# Mutating a minibinder against the bacterial ATP synthase epsilon chain

Target, the bacterial ATP synthase epsilon chain: MTKQALRVTIRTPRETILDQDVAALRVPTKTGHVGLRPRGEPTVLAVEAGLVLLRTGGGMRYAGTAGGLLHTSNKAASLLTPLAVVGDNVESVSRQLDALLSEPSEEMEARRTLGRLETRIRQELGQGDEISGPTKGRT

Starting binder: MEELIRQLRELIEELKKLPPVDDEVTPKEAVSLIETILKAVAEMDDPDRKEKVLKMALIVLRIYKKEMEKH

This is the structural model for those sequences.
Amino acid sequence: MTKQALRVTIRTPRETILDQDVAALRVPTKTGHVGLRPRGEPTVLAVEAGLVLLRTGGGMRYAGTAGGLLHTSNKAASLLTPLAVVGDNVESVSRQLDALLSEPSEEMEARRTLGRLETRIRQELGQGDEISGPTKGRT
Amino acid sequence: MEELIRQLRELIEELKKLPPVDDEVTPKEAVSLIETILKAVAEMDDPDRKEKVLKMALIVLRIYKKEMEKH
Repeated sequence: MTKQALRVTIRTPRETILDQDVAALRVPTKTGHVGLRPRGEPTVLAVEAGLVLLRTGGGMRYAGTAGGLLHTSNKAASLLTPLAVVGDNVESVSRQLDALLSEPSEEMEARRTLGRLETRIRQELGQGDEISGPTKGRT
Repeated sequence: MEELIRQLRELIEELKKLPPVDDEVTPKEAVSLIETILKAVAEMDDPDRKEKVLKMALIVLRIYKKEMEKH
């Protein structure tokens, strides 16, 4: 059996932030975290703001996004988001995201609108999912 | 729900009328992806999921429009 890979693309209005093969992708959604694998059926997900986890051949990578739309097929997943930063370290990703959110712009107002919707959704899904760094309490 | 769909379709048509930009591939691919998403939404049974996807698409397209107008 050959190794299975999922081609993941993360795009913002300005650029493609990530375009690579991963073994697994995990995204936050309204109902919790969803894992995606290459043989899944095509689907569309509304991704919530937060951390996207990518298992790559070189280890774990992380994307902090403002949420967006994910379309998957049997070998590809495309995330369209207003804002994303990618890194190998959660602290680095968080720092970059904080820097972008500190800039005064109309993008800040769009992100705040998304943030309000996400806070409401997180409360409906359970409050433990907000903790992304510690391993305690995760499934 | 019908108002969200009308706003989305109008934005998509306006973005399609814009001339292609040589070094701006992402907005064209975003329109194509959202059109594919609208087809998938038409086949969904869950109205909450439909509404969430449509609201997110509207937000994304508005941001794309603002970036295009920045030129």

Every structure and binding outcome here comes from prediction, not measurement.

## Helix 3 and the target's strands and loops

The starting binder is the first reference. Its A57, in helix 3, just grazes target L69. What does A57Y do?

Result: The mutant underperforms in silico and is set aside. It cannot be placed reliably on the target, so its contacts are unknown. A tyrosine ring may need more room than this alanine site offers.

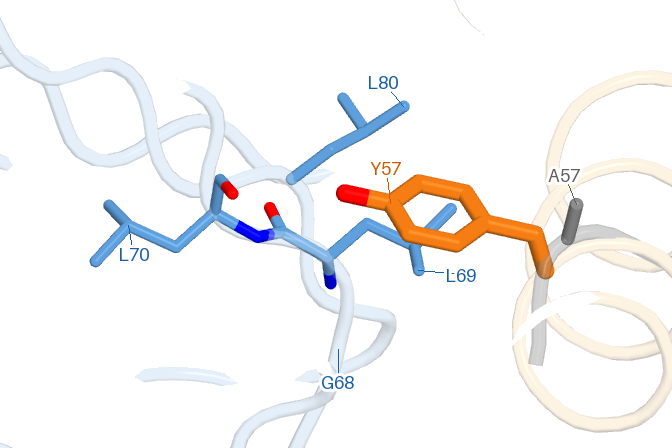
A57Y laid onto the reference pose near target G68, L69 and L80, with the old side chain gray, the new one orange and target residues blue. Here and below, any dashes link polar atoms that lie close in one sampled model; a bond that most other predictions lack is treated as absent in the text.

Binder Y64, in helix 3, lies against target T12, P13 and L80 and hydrogen-bonds to the T12 backbone. How does Y64F compare?

Result: The predicted gain is large, and this mutant becomes the reference. F64 keeps the packing without the hydrogen bond. The pose shifts: binder E24 now bonds to target R11 and T16, while binder I34 leaves target L80 and binder I37 and V53 leave target V44. Removing the hydroxyl probably lets the ring, and the binder with it, settle more favorably.

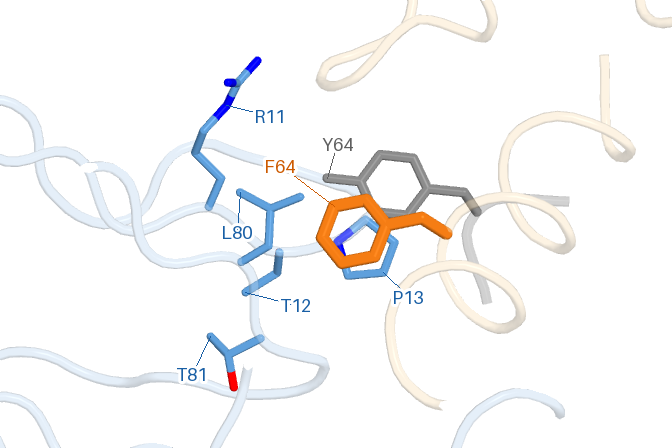
Y64F among target R11, T12, P13, L80 and T81.

Binder K52, in helix 3, rests on target K30 and forms a salt bridge with target E48. What follows from K52R?

Result: The mutant outperforms the reference in silico and replaces it. R52 keeps the K30 contact but not the salt bridge, while binder V53 and I59 pick up target V44 and L114, respectively. The benefit may lie in this nonpolar packing, since the arginine's own contacts do not explain it.

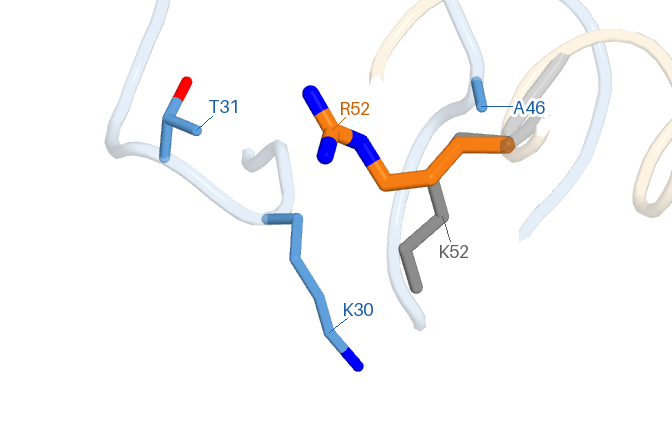
K52R near target K30, T31 and A46, with the old binder laid onto the new pose.

## Along binder helices 2 and 3

Late in helix 3, binder E67 touches target P13 and R14 and pairs its charge with R14. What happens with E67V?

Result: There is a predicted loss, so E67 stays. Valine touches the same residues but cannot form the salt bridge, which is the likely cost. The pose also moves, separating binder I59 from target L114.

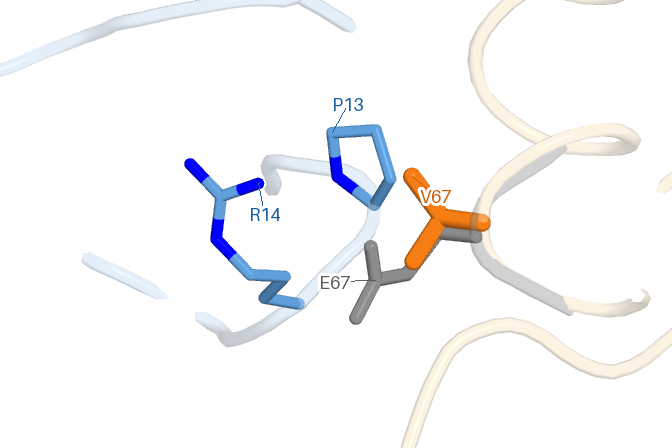
E67V beside target P13 and R14, with the old binder laid onto the new pose.

In the reference, binder I34 in helix 2 has no consistent contact with the target. Does I34A matter?

Result: The mutant is expected to be a weaker binder and is dropped. A34 makes no lasting contact either, so the interface offers no explanation. Isoleucine may help support the binder's own fold.

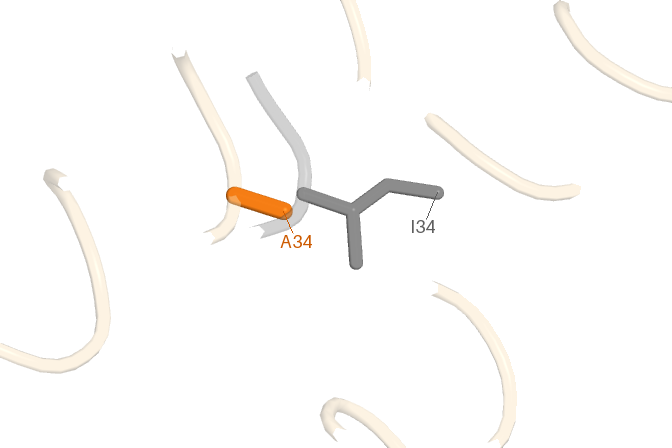
I34A, with no target residue close enough to be drawn.

Binder I59, in helix 3, leans on target L114. What is the effect of I59K?

Result: A large predicted loss keeps I59 in place. Lysine finds no stable partner and the binder shifts, with its E24, V53 and E67 losing their packing against target E15, L45 and R14, respectively. A charged side chain is probably a poor match for the leucine surface that isoleucine covers.

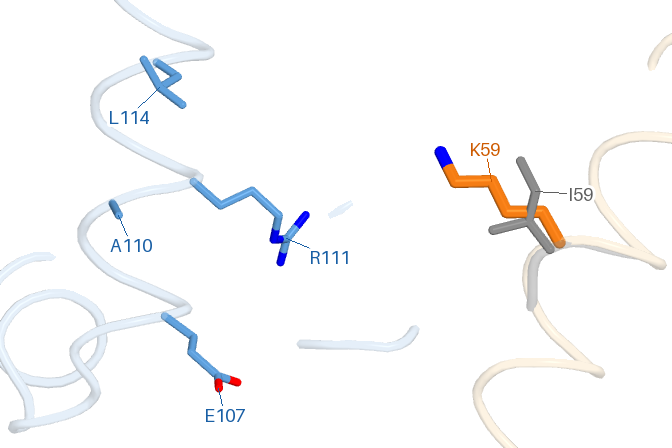
I59K near target E107, A110, R111 and L114.

One turn further along helix 3, binder I63 sits against target P82. How does I63E fare?

Result: It underperforms in silico by a wide margin and is discarded. No dependable bound arrangement emerges. A plausible cause is the cost of burying a carboxylate against a nonpolar proline ring.

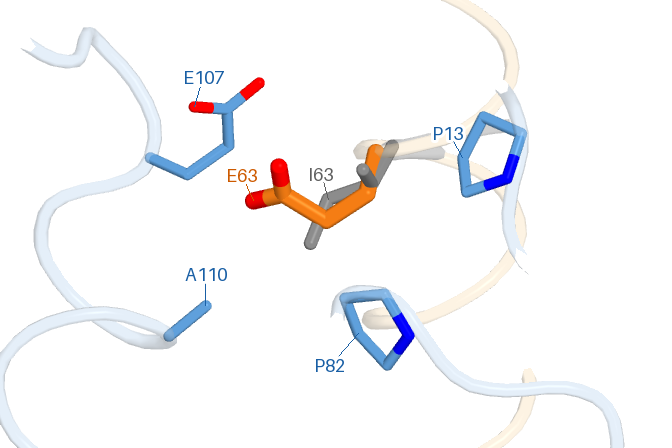
I63E near target P13, P82, E107 and A110.

## The binder loop and the face around target L69

Binder E24, in the loop before helix 2, lies along target R14, E15 and T16. It hydrogen-bonds to T16 and, through its backbone, to target R11. What does E24P change?

Result: This is a predicted gain, and the mutant becomes the reference. P24 gives up T16 but keeps the backbone bond to R11 and nestles against target R11, P13, R14 and E15. Binder V25 now reaches target R11 and L80, and binder F64 also meets R11. Proline restricts the backbone and may hold the loop in a shape that suits this patch.

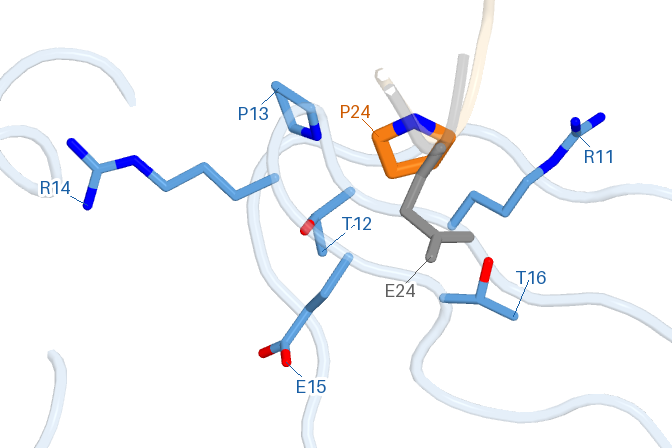
E24P along target R11 through T16.

Binder I37, in helix 2, contacts target L69. What comes of I37F?

Result: The mutant is expected to be a much weaker binder, so I37 remains. Its placement on the target is too uncertain to read contacts from. Both side chains are hydrophobic, which suggests that the ring's size or shape is the problem.

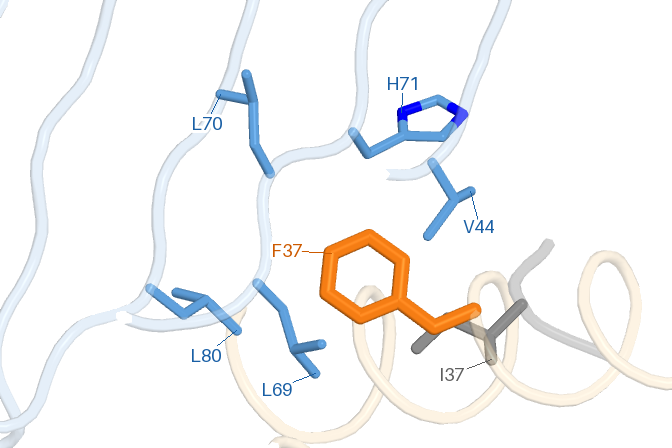
I37F near target V44, L69, H71 and L80.

## Polar and charged positions around the interface

Binder R52, in helix 3, still rests against target K30. How does R52L compare?

Result: The predicted loss is large, and R52 is retained. Leucine touches target K30 and A46, and binder I37 regains target V44. However, binder V53 loses target L45, and binder F64 loses target R11 and T81. With arginine ahead of both lysine and leucine, its long reach and broad charged tip may help seat the helix.

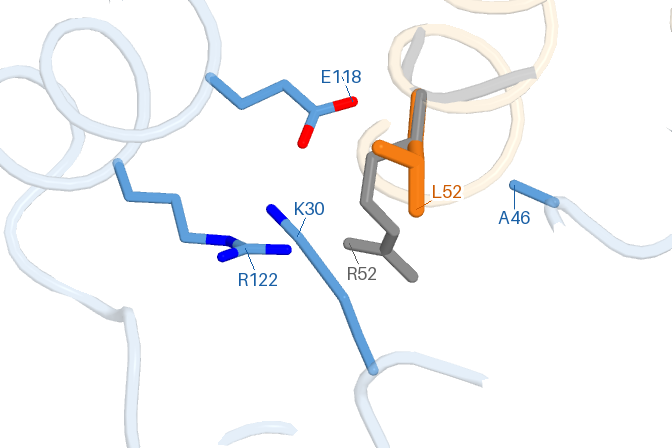
R52L near target K30, A46, E118 and R122, with the old binder laid onto the new pose.

Binder D23, in the loop, only brushes target P13. What does D23L do?

Result: Predicted binding is essentially unchanged, and the reference keeps D23. Leucine makes the same glancing contact, so this position probably lies too far out for its chemistry to matter much.

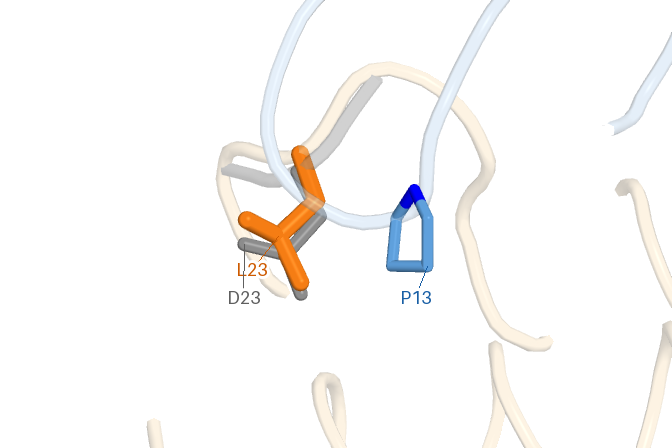
D23L beside target P13, with the old binder laid onto the new pose.

Early in helix 3, binder R49 hydrogen-bonds to target T43 and to the backbone of target V44. What is the outcome of R49N?

Result: The mutant is about level with the reference in silico and is not carried forward. The shorter asparagine makes no persistent target contact. The arginine's hydrogen bonds may bring little net benefit, as is common where water can take their place.

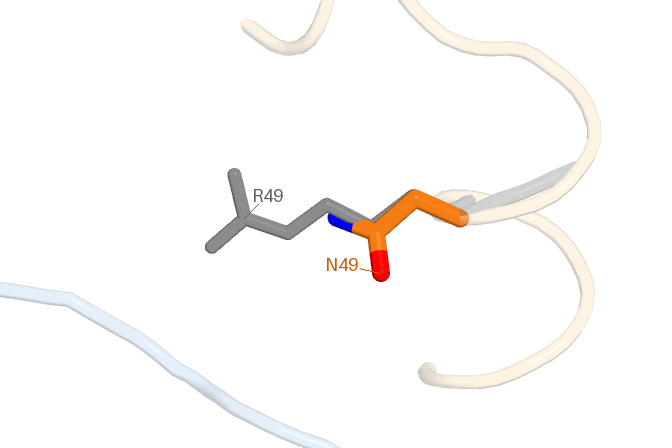
R49N, with the old binder laid onto the new pose and no target residue close enough to be drawn.

Binder E29, in helix 2, forms a salt bridge with target R11. What happens with E29P?

Result: The mutant greatly underperforms in silico, so E29 stays. Proline only skims R11, and the pose changes. Binder L33 gains target L80, but binder P24 loses its backbone bond to R11 and its packing against target R11 and P13. The missing charge and proline's strain on a helix could both contribute, and this mutation cannot separate them.

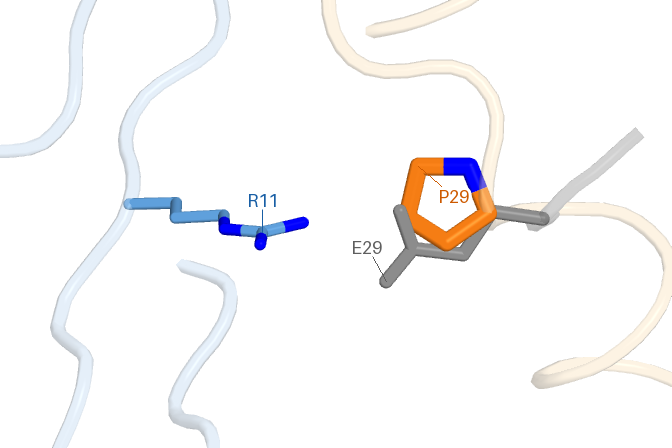
E29P beside target R11.

Binder K66, in helix 3, makes a salt bridge with target E109. How does the charge reversal K66E fare?

Result: There is no clear predicted gain or loss, and K66 is kept. E66 has no regular partner on the target, while binder I37 picks up target V44. The salt bridge seems dispensable, though the added packing could mask a small cost.

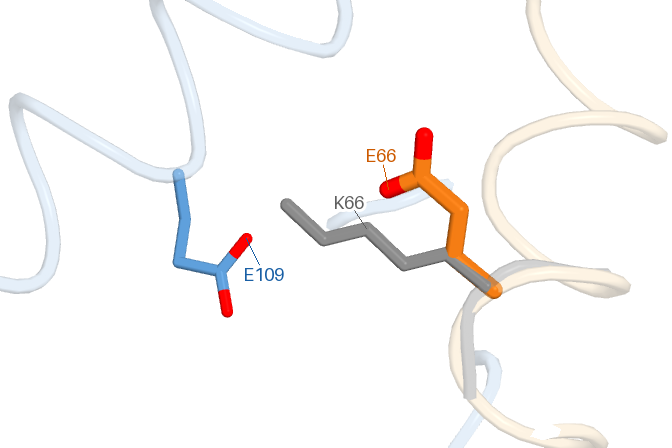
K66E beside target E109.

## The patch around target R11, P13 and P82

Binder P24, in the loop, touches target R11, P13, R14 and E15, with a backbone hydrogen bond to R11. What follows from P24Y?

Result: A much weaker binder is expected, and P24 remains. Y24 lies along target T12 through T16 and hydrogen-bonds to the backbones of T12, E15 and T16. Yet the bond to R11 is gone, binder V25 loses target R11 and L80, and binder F64 loses R11 too. The new hydrogen bonds apparently cannot make up for the disturbed packing around R11.

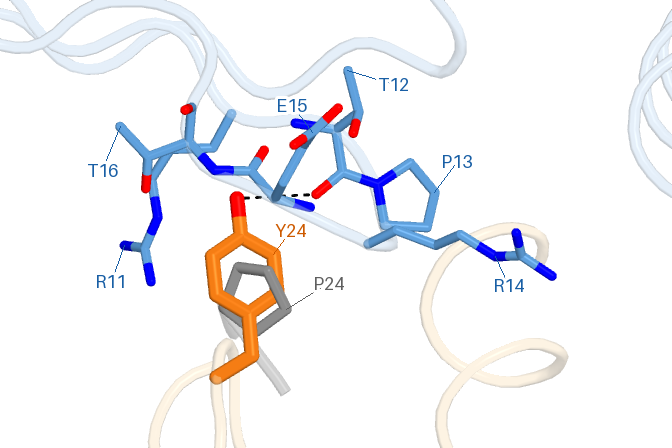
P24Y along target R11 through T16, with the old binder laid onto the new pose.

Next in the loop, binder V25 fits against target R11 and L80. What does V25E do?

Result: It brings a large predicted loss and is rejected. Glutamate might have paired with R11, but it holds no steady contact. The binder shifts and its P24 lets go of target R11 and P13, although binder L33, I37 and I63 gain nonpolar contacts. The site probably favors a nonpolar group against the leucine and the arginine's hydrocarbon stem.

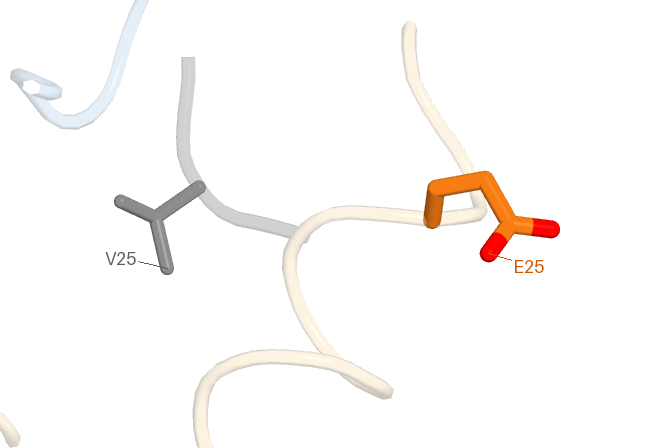
V25E, with the old binder laid onto the new pose and no target residue near enough to be drawn.

Binder I63, in helix 3, still sits against target P82. How does I63A compare?

Result: The mutant underperforms heavily in silico, so I63 is kept. Alanine still touches P82, and binder L33 and I37 gain target L80 and V44, but binder P24 comes away from target R11 and P13. Together with I63E, this suggests that the position needs both nonpolar character and enough bulk to seat the binder.

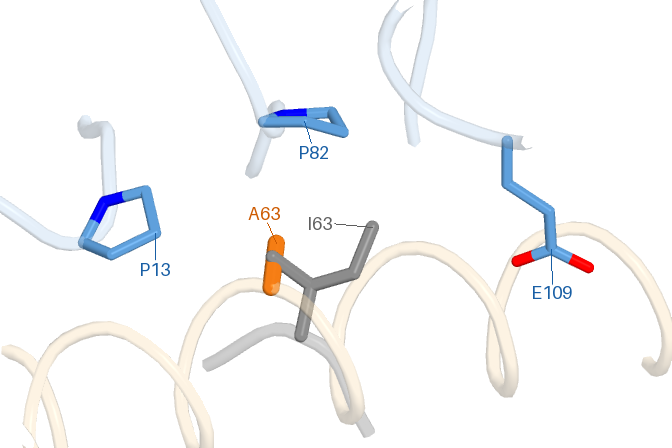
I63A near target P13, P82 and E109.

Binder F64, in helix 3, is surrounded by target R11, T12, P13, L80 and T81. What is the effect of F64I?

Result: The predicted loss is large, and F64 stays. Isoleucine reaches only P13 and L80. Binder P24 loses packing against target R11 and P13, and binder V25 loses R11. A flat aromatic ring probably fills this site better than a branched chain, and the comparison with tyrosine favors a ring without a hydroxyl.

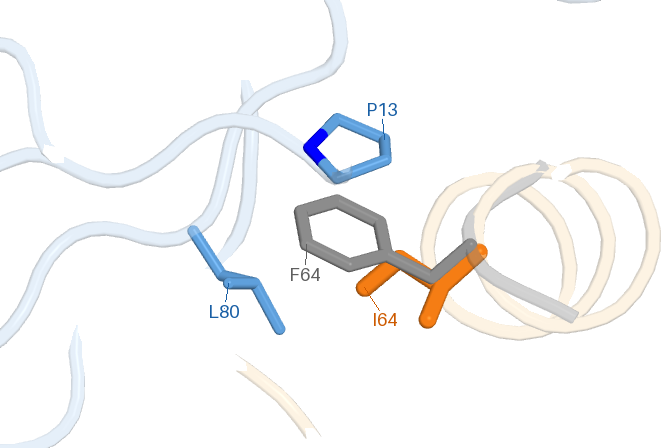
F64I beside target P13 and L80, with the old binder laid onto the new pose.

## The whole interface

The best design of the series carries Y64F, K52R and E24P. It is expected to be a much stronger binder than the start, and its interface is predicted with confidence.

Final binder: MEELIRQLRELIEELKKLPPVDDPVTPKEAVSLIETILKAVAEMDDPDRKERVLKMALIVLRIFKKEMEKH

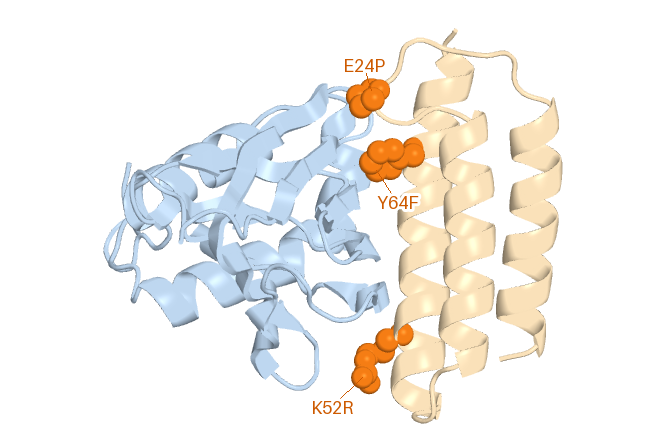
The final complex, with the target pale blue, the binder pale orange and the side chains that differ from the start as orange spheres.

The predictions favor a binder that closely covers target R11, P13, L80 and P82. On the binder, that means phenylalanine at 64, a bulky nonpolar residue such as isoleucine at 63, proline at 24, a nonpolar residue such as valine at 25, and glutamate at 29 to pair with target R11. Several of the large predicted losses coincide with the binder loop slipping off that arginine.

Around target L69, the predictions prefer isoleucine at binder position 37 and alanine at 57 to the aromatic residues tried. They also favor arginine at binder position 52 and isoleucine at 34 and 59, although neither isoleucine has a steady target contact in the final model. Binder positions 23, 49 and 66 each tolerate the one substitution tested.

The changes to avoid, on these predictions, are charges at binder positions 25, 59 and 63, smaller side chains at 63 and 64, aromatic rings at 24, 37 and 57, and mutations that remove the salt bridges from binder E29 and E67 to target R11 and R14. In these models, a close fit around target R11 appears to matter more than extra hydrogen bonds.